# An antibody Fv against a bacterial DDE-type integrase/transposase/recombinase

Our target was a bacterial DDE-type integrase/transposase/recombinase, possibly a single domain of it: QNLLNQKFNPDKPNQVWSTDFTYISIGYKKYVYLCAILDLYSRKCIAWKLSHHMDAKLACDTLELALNKRKIEETLLFHSDQGSQFKARELRKIIDDNTIMHSFSKPGYPYE

Our starting heavy (HC) and light (LC) chains, each numbered sequentially, were: VH: QVQLVQSGAEVKKPGSSVKVSCKASGGTFSSRYVSWVRQAPGQGLEWMGGILSFFDVINYAQKFQGRVTITADESSAYMELSSLRSEDTAVYYCATDLPFRFLLALFYWGQGTLVTVSS VL: DIQMTQSPSTLSASVGDRVTITCRASQNIKKLLAWYQQKPGKAPNLLIYKASTLQTGVPSRFSGSGSGTEFTLTISSLQPDDLATYYCQQGRKLITFGQGTKVEVK

Structure prediction before any mutation:
Amino acid sequence: QNLLNQKFNPDKPNQVWSTDFTYISIGYKKYVYLCAILDLYSRKCIAWKLSHHMDAKLACDTLELALNKRKIEETLLFHSDQGSQFKARELRKIIDDNTIMHSFSKPGYPYE
Amino acid sequence: QVQLVQSGAEVKKPGSSVKVSCKASGGTFSSRYVSWVRQAPGQGLEWMGGILSFFDVINYAQKFQGRVTITADESSAYMELSSLRSEDTAVYYCATDLPFRFLLALFYWGQGTLVTVSS
Amino acid sequence: DIQMTQSPSTLSASVGDRVTITCRASQNIKKLLAWYQQKPGKAPNLLIYKASTLQTGVPSRFSGSGSGTEFTLTISSLQPDDLATYYCQQGRKLITFGQGTKVEVK
Repeated sequence: QNLLNQKFNPDKPNQVWSTDFTYISIGYKKYVYLCAILDLYSRKCIAWKLSHHMDAKLACDTLELALNKRKIEETLLFHSDQGSQFKARELRKIIDDNTIMHSFSKPGYPYE
Repeated sequence: QVQLVQSGAEVKKPGSSVKVSCKASGGTFSSRYVSWVRQAPGQGLEWMGGILSFFDVINYAQKFQGRVTITADESSAYMELSSLRSEDTAVYYCATDLPFRFLLALFYWGQGTLVTVSS
Repeated sequence: DIQMTQSPSTLSASVGDRVTITCRASQNIKKLLAWYQQKPGKAPNLLIYKASTLQTGVPSRFSGSGSGTEFTLTISSLQPDDLATYYCQQGRKLITFGQGTKVEVK
């Protein structure tokens, strides 16, 4: 029941990528974080990475992995939540060095 | 094929504000990047800013940062320019990209709105 | 900001001439370059996008080429209807226009 999936339907790949962080339990009060990037045209996960830290490096590494897998010929919209890892200077540099427009979800509009 | 119709010409005094509207028919603004471009008499085209409202993406040209506000809904886009000066006398155009594309090219243009700023 | 520089600023040519307008970007814009035609008193019209793709309805005498930082609009055989000002525009980092090239028919 993802509102983005219901109302925005790209007609080719690499127009909109969505990203999200999730937690994976690996024991008692121990987690790793998964960053995944999906292409909203195919709903395919383009890239993912795990880390013990939910930080800008994880987001940057995942985005660079996705950019290495896909040829971006037109401006790409990269959609994320408003987490501090997605507002970091390191991520902004990757966005500025590529043909990417960064979009943030509104508070209270969860992806589902 | 979207058609863009803009509000009528305006005469304004220095220091005031102007709000120009752009109405879409045959399409919506929510899935399109909508730009505002101005052209002073005898001069070239100058991009002011743009909006992709579905994703709340708003961009302003540095020259206009702090004086321009761009908004849009499904069928209408607006550009408000404050602290007007005589140099702001120009024709103001709205223009859009294709839906669901971000070429950042301007496929469809409004007819233009003349704003005259004079004492 | 990416600056776009067109040359020449004005050109005068005869009907049937091959006309070439160039546009240089201050940074690599890949192929994210558009060309517009504007006739006096009218809104601009898109001619070419992605450097070389002709917009629907544009006569085949218009063509575009280039990538990176240098781009060319060519009119293979100038017609009287081509009296206009032509603008290039980059779309890689927001939007910036060139200063325009006025084409006059002799």

None of these binders was made or assayed, so every structure and binding effect you will meet is a prediction.

## Trial 1

We began with HC Tyr33 to Leu and HC Arg101 to Tyr, and the predicted affinity trailed far behind that of the parent sequence, our best design so far. Tyr33 had rested against target Met101, while Arg101 had formed a salt bridge with target Glu74. The variant had no reliable pose, and either loss could have mattered.

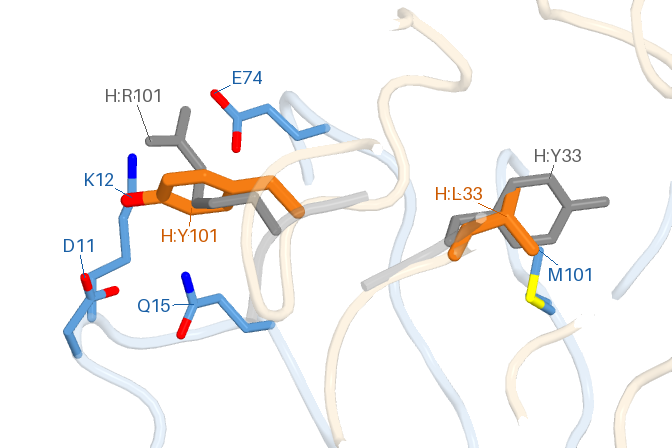
HC Arg101 to Tyr and Tyr33 to Leu, with old side chains gray, new ones orange, and target residues, including Lys12, Glu74 and Met101, blue. Only one of the repeated predictions is pictured each time, with dashes for its possible hydrogen bonds; the description keeps to bonds found in a majority of the models.

## Trial 2

In the HC Phe55 to Leu variant, predicted recognition of the target was poorer. This CDR-H2 ring had nestled among target Leu4, Phe8, Val16, Leu77, His79 and Ser103. Leucine may have filled that largely hydrophobic patch less well, though no dependable pose emerged to show it.

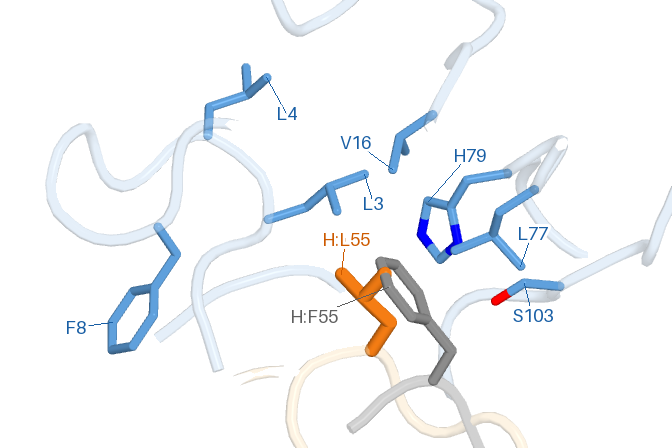
HC Phe55 to Leu among target Leu4, Phe8, Val16, Leu77 and His79.

## Trial 3

HC Phe100 to Tyr, LC Lys30 to Arg and LC Arg92 to Val left the modelled hold on the target about as it was. Tyr100 still met target Phe8 and added Asn9 and Pro10, but lost a backbone hydrogen bond to Gln15. Val92 gave up the hydrogen bond to target Thr99, and position 30 stayed peripheral. Gains and losses may have cancelled, and we kept the parent sequence.

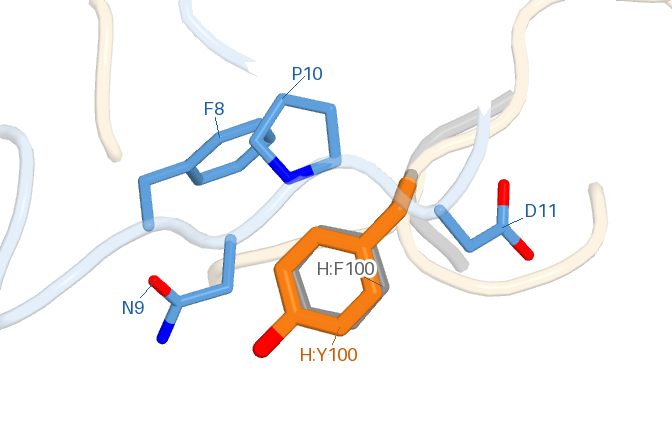
HC Phe100 to Tyr beside target Phe8, Asn9 and Pro10.

## Trial 4

HC Tyr33 to Gln made a worse binder, by prediction, and one that could not be placed with confidence. Here the CDR-H1 substitution stood alone, so we could infer that the ring mattered, probably as a broad surface for the nonpolar side chain of target Met101.

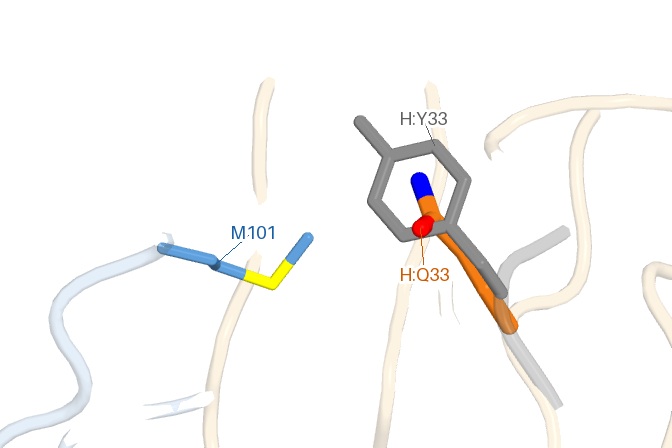
HC Tyr33 to Gln beside target Met101.

## Trial 5

With HC Arg101 to Ser, HC Phe102 to Trp and HC Leu106 to His, computed affinity slipped. Serine could not replace the salt bridge to target Glu74, and tryptophan may have fitted poorly where Phe102 had lain against target Val16, Thr75 and Leu77. Leu106 had made no lasting contact. The pose was uncertain, and the three CDR-H3 effects were inseparable.

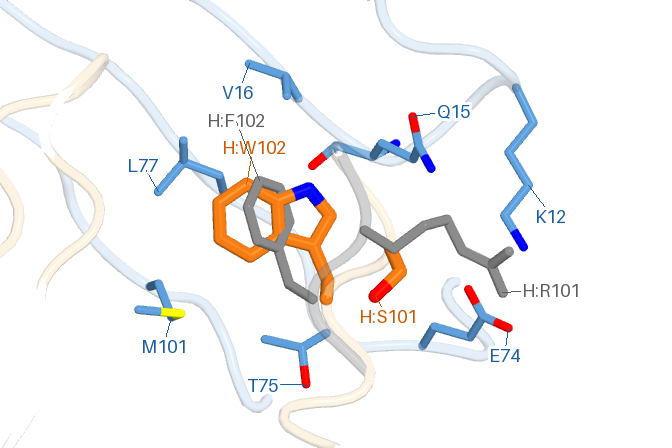
HC Phe102 to Trp and Arg101 to Ser near target Val16, Glu74, Thr75 and Leu77.

## Trial 6

The affinity predicted for HC Phe102 to Arg, LC Leu32 to Val and LC Arg92 to Asn fell far short of the parent's, with no trustworthy pose. Putting a charge against target Val16 and Leu77 was plausibly costly. But both LC substitutions also altered residues near target Thr99, where Arg92 had hydrogen-bonded.

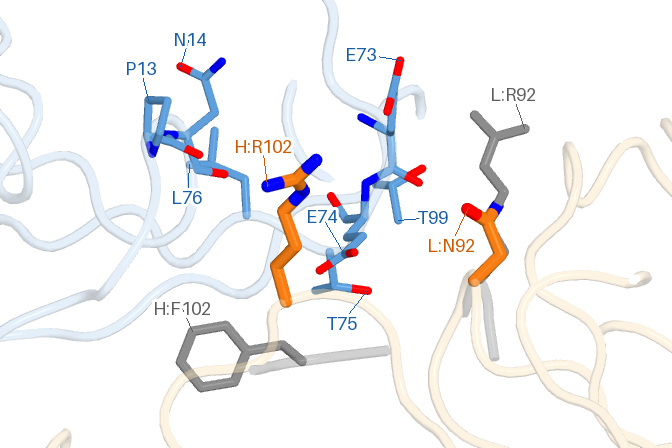
HC Phe102 to Arg and LC Arg92 to Asn, overlaid on the earlier pose, near target Glu74, Thr75 and Thr99.

## Trial 7

In the variant with HC Phe55 to Trp, HC Asp56 to Asn and HC Leu103 to Ile, predicted recognition improved. Trp55 kept the hydrophobic patch covered and retained the backbone hydrogen bond to target Ser103. Asn56 traded a salt bridge with target Lys106 for packing against it and a hydrogen bond to the target Phe104 backbone. Ile103 only grazed target Glu74. The larger ring or the new bond may have helped, but neither was tried alone. All three went into the new parent sequence.

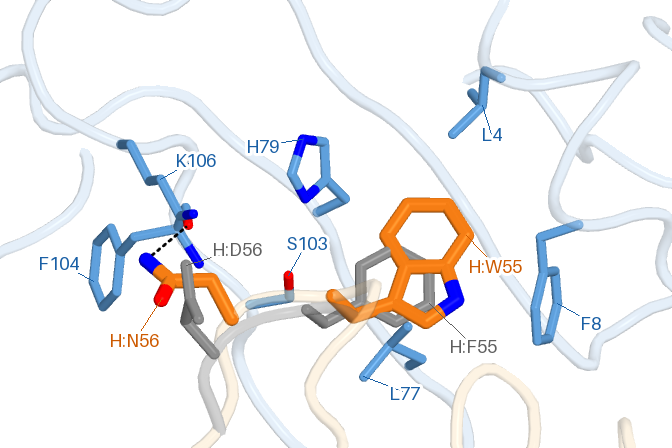
HC Phe55 to Trp and Asp56 to Asn near target Phe8, Leu77, His79, Phe104 and Lys106.

## Trial 8

HC Arg101 to Asn with LC Leu32 to His left the predicted hold far looser, and the pose unresolved. Arg101 sat near the like charge of target Lys12, yet removing it again brought no benefit. Its bridge to target Glu74 perhaps outweighed that repulsion, although replacing Leu32, which lay against target Thr99, could also have hurt.

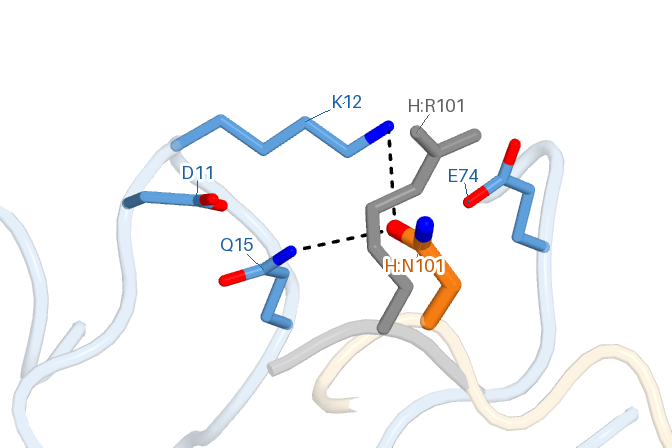
HC Arg101 to Asn near target Lys12 and Glu74.

## Trial 9

HC Phe100 to Leu with HC Ile103 to Leu gave a binder predicted to be worse. Leu100 kept the contact with target Phe8 and the backbone bond to Gln15, while Leu103 regained packing on target Glu74. These contacts did not explain the decline, though an aromatic ring may simply have suited Phe8 better.

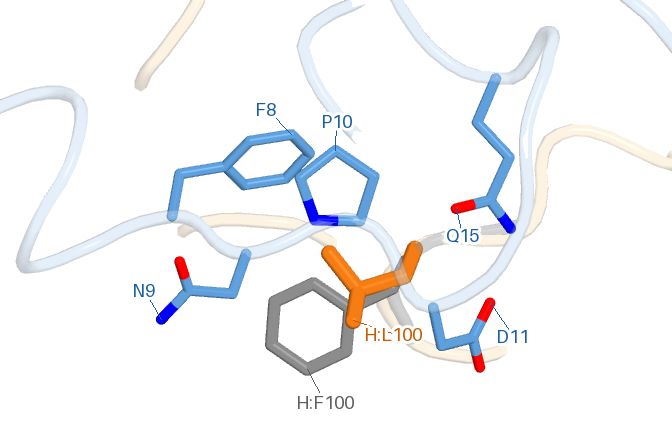
HC Phe100 to Leu near target Phe8 and Gln15.

## Trial 10

Where we combined HC Tyr33 to Arg, HC Arg101 to Thr and HC Phe102 to Pro, computed affinity dropped steeply and no credible pose remained. The partners of target Met101 and Glu74 changed together. Proline also lacks a backbone NH, which could have disrupted the main-chain hydrogen bonding between position 102 and target Thr75.

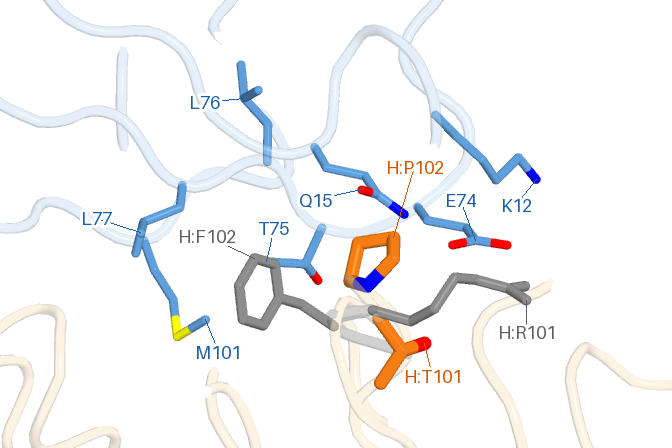
HC Phe102 to Pro and Arg101 to Thr, overlaid on the earlier pose, near target Glu74, Thr75 and Leu77.

## Trial 11

The predicted affinity conferred by LC Ile29 to Val roughly equalled that of the parent sequence. Neither side chain made steady contact with the target from this CDR-L1 position, so one methylene apparently mattered little. We kept isoleucine.

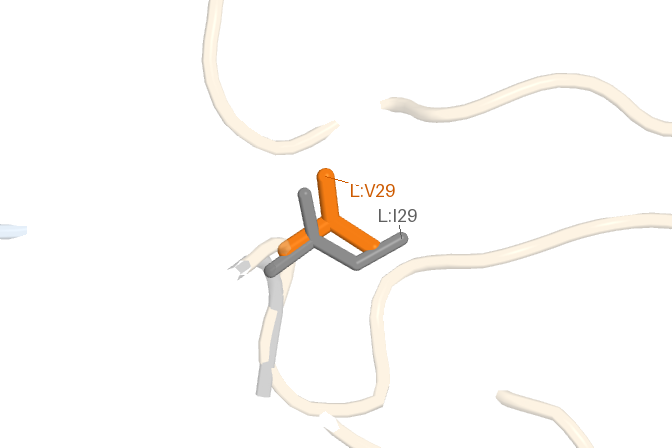
LC Ile29 to Val, with no target residue close enough to draw.

## Trial 12

With HC Trp55 to Asn, HC Asn56 to Leu and HC Phe102 to Leu, modelled recognition was about equal to the parent's. You might have expected a loss, since Asn55 left the hydrophobic patch and Leu102 kept only its contacts with target Thr75. But the pose shifted: Leu56 met target Leu4 and Ser103, HC Leu52 reached target Phe8, and HC Phe100 reached target Asn9. That rearrangement may have compensated. The parent sequence stayed.

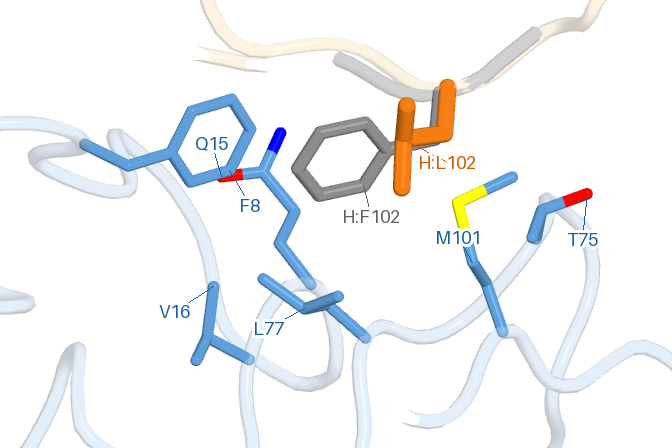
HC Phe102 to Leu near target Val16, Thr75 and Leu77.

## Trial 13

HC Ala105 to Gly left the predicted hold far tighter. Neither residue touched the target steadily, so the effect was presumably indirect, with glycine letting CDR-H3 settle differently. HC Phe100 gained target Gln6 and Asn9, and HC Ser31 exchanged packing on target Phe8 for a hydrogen bond to the Lys7 backbone. HC Phe54 and Trp55 both let go of target Leu4. This became the parent sequence.

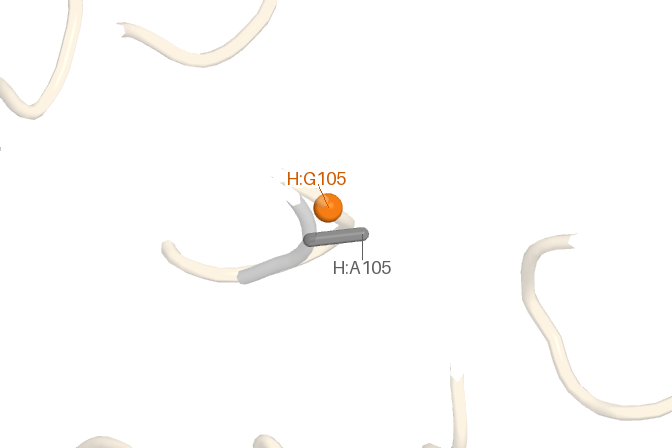
HC Ala105 to Gly, with no target residue near enough to show.

## Trial 14

HC Phe54 to Tyr with HC Ile103 to Leu produced a better binder, by prediction. Tyr54 kept target Phe8 but lost Lys7, and position 103, by now against target Met101, stayed there. HC Phe100 exchanged target Gln6 for Phe8, while HC Phe102 lost target Val16 and Met101. These mixed changes offered no clear explanation. We carried both substitutions forward.

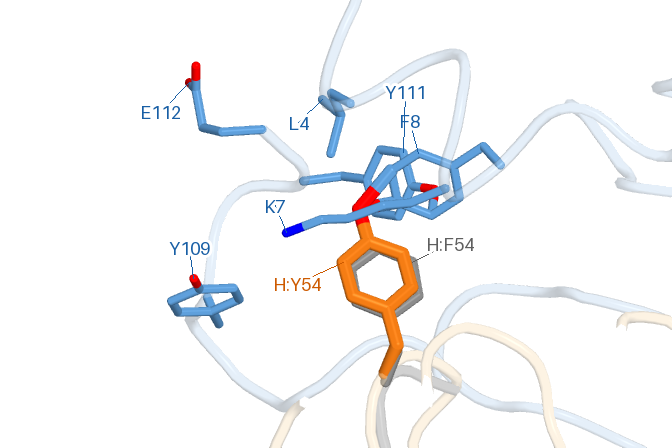
HC Phe54 to Tyr near target Leu4, Lys7 and Phe8.

## Trial 15

With HC Phe100 to Gly and LC Leu32 to Ile, expected affinity slipped. The ring had spread across target Lys7, Phe8, Asn9, Pro10, Gln15 and Val16, whereas glycine offered only a backbone hydrogen bond to Gln15. Since Ile32 still met target Thr99, the missing ring was the likelier cause.

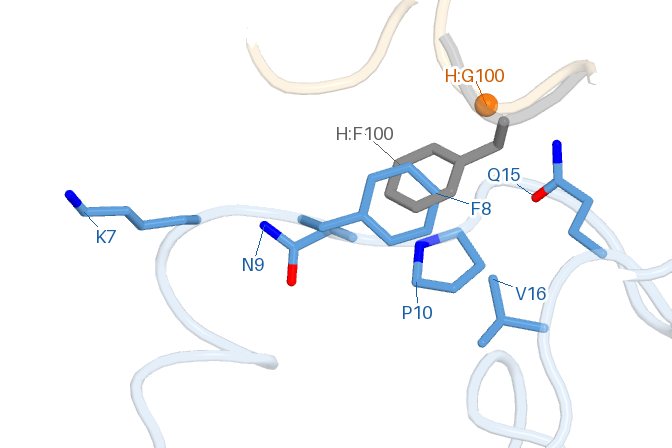
HC Phe100 to Gly near target Lys7, Phe8, Asn9, Pro10, Gln15 and Val16.

## Trial 16

The predicted affinity conferred by HC Leu104 to Phe trailed that of the parent sequence. Both side chains lay against target Glu74, but the neighbors changed. HC Arg101 switched its salt bridge from Glu74 to target Asp11, and LC Lys50 stopped packing on Glu74. The bulkier ring probably disturbed this charged cluster.

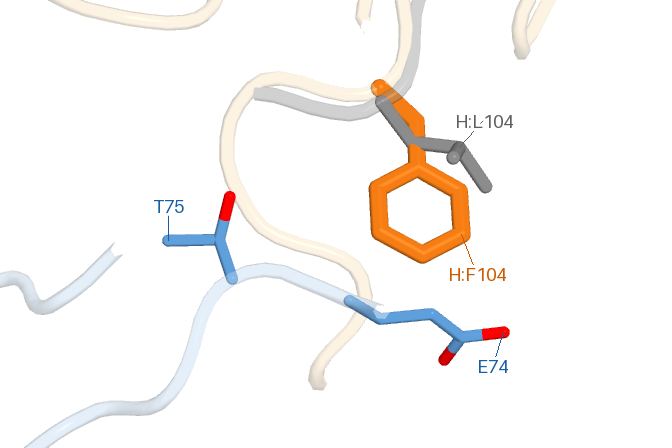
HC Leu104 to Phe beside target Glu74 and Thr75.

## Trial 17

In the variant with LC Lys50 to His and LC Lys93 to Arg, computed recognition was essentially unchanged. His50 replaced a salt bridge to target Glu74 with a hydrogen bond to the Glu73 backbone, while Arg93 formed a bridge to target Asp96. One may have offset the other, and we adopted neither.

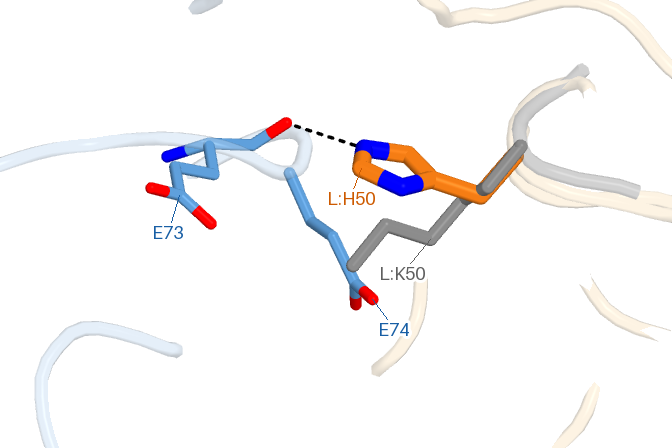
LC Lys50 to His beside target Glu73 and Glu74.

## Trial 18

HC Leu103 to Thr left the modelled hold far looser. Leucine had packed against target Met101, but the shorter, polar threonine merely brushed target Glu74. HC Ser31 also lost its bond to target Lys7, and HC Phe100 its packing on target Gln15 and Val16. A larger hydrophobic side chain here seemed to help seat the whole loop.

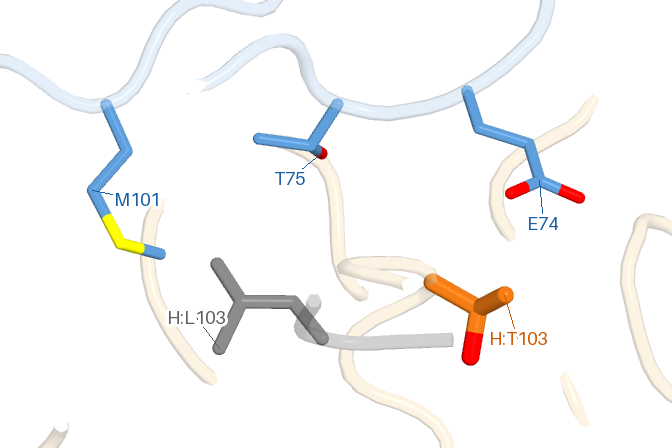
HC Leu103 to Thr near target Glu74, Thr75 and Met101.

## What this target wanted

The best design came from trial 14, with a confidently modelled interface and predicted binding far better than at the start. It differed by HC Phe54 to Tyr, Phe55 to Trp, Asp56 to Asn and Ala105 to Gly.

Its sequence was: VH: QVQLVQSGAEVKKPGSSVKVSCKASGGTFSSRYVSWVRQAPGQGLEWMGGILSYWNVINYAQKFQGRVTITADESSAYMELSSLRSEDTAVYYCATDLPFRFLLGLFYWGQGTLVTVSS VL: DIQMTQSPSTLSASVGDRVTITCRASQNIKKLLAWYQQKPGKAPNLLIYKASTLQTGVPSRFSGSGSGTEFTLTISSLQPDDLATYYCQQGRKLITFGQGTKVEVK

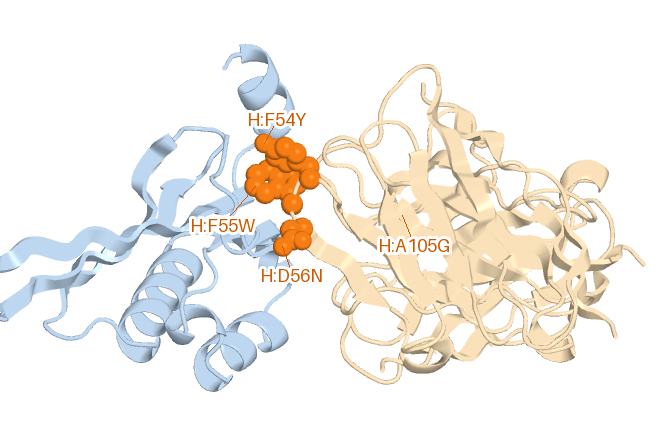
The final complex, with the target pale blue, the binder pale orange, and side chains differing from the start as orange spheres.

The predictions favored aromatic rings at HC 54 and 100 around target Phe8, and at HC 55 and 102 around target Leu77, although a shifted pose managed without the latter pair. At target Met101, they favored HC Tyr33 and a sizeable aliphatic side chain at HC 103.

Among the polar contacts, they favored keeping HC Arg101 opposite target Glu74, though it was never replaced alone. HC Asn56 reached the target backbone in the best design, while LC Lys50 and Arg92 proved replaceable in combinations. The clearest single gain came from glycine at HC 105, which made no steady contact itself.

The predictions argued against leucine at HC 55, polar replacements at HC 33 or 103, extra bulk at HC 104, and probably any loss of the ring at HC 100.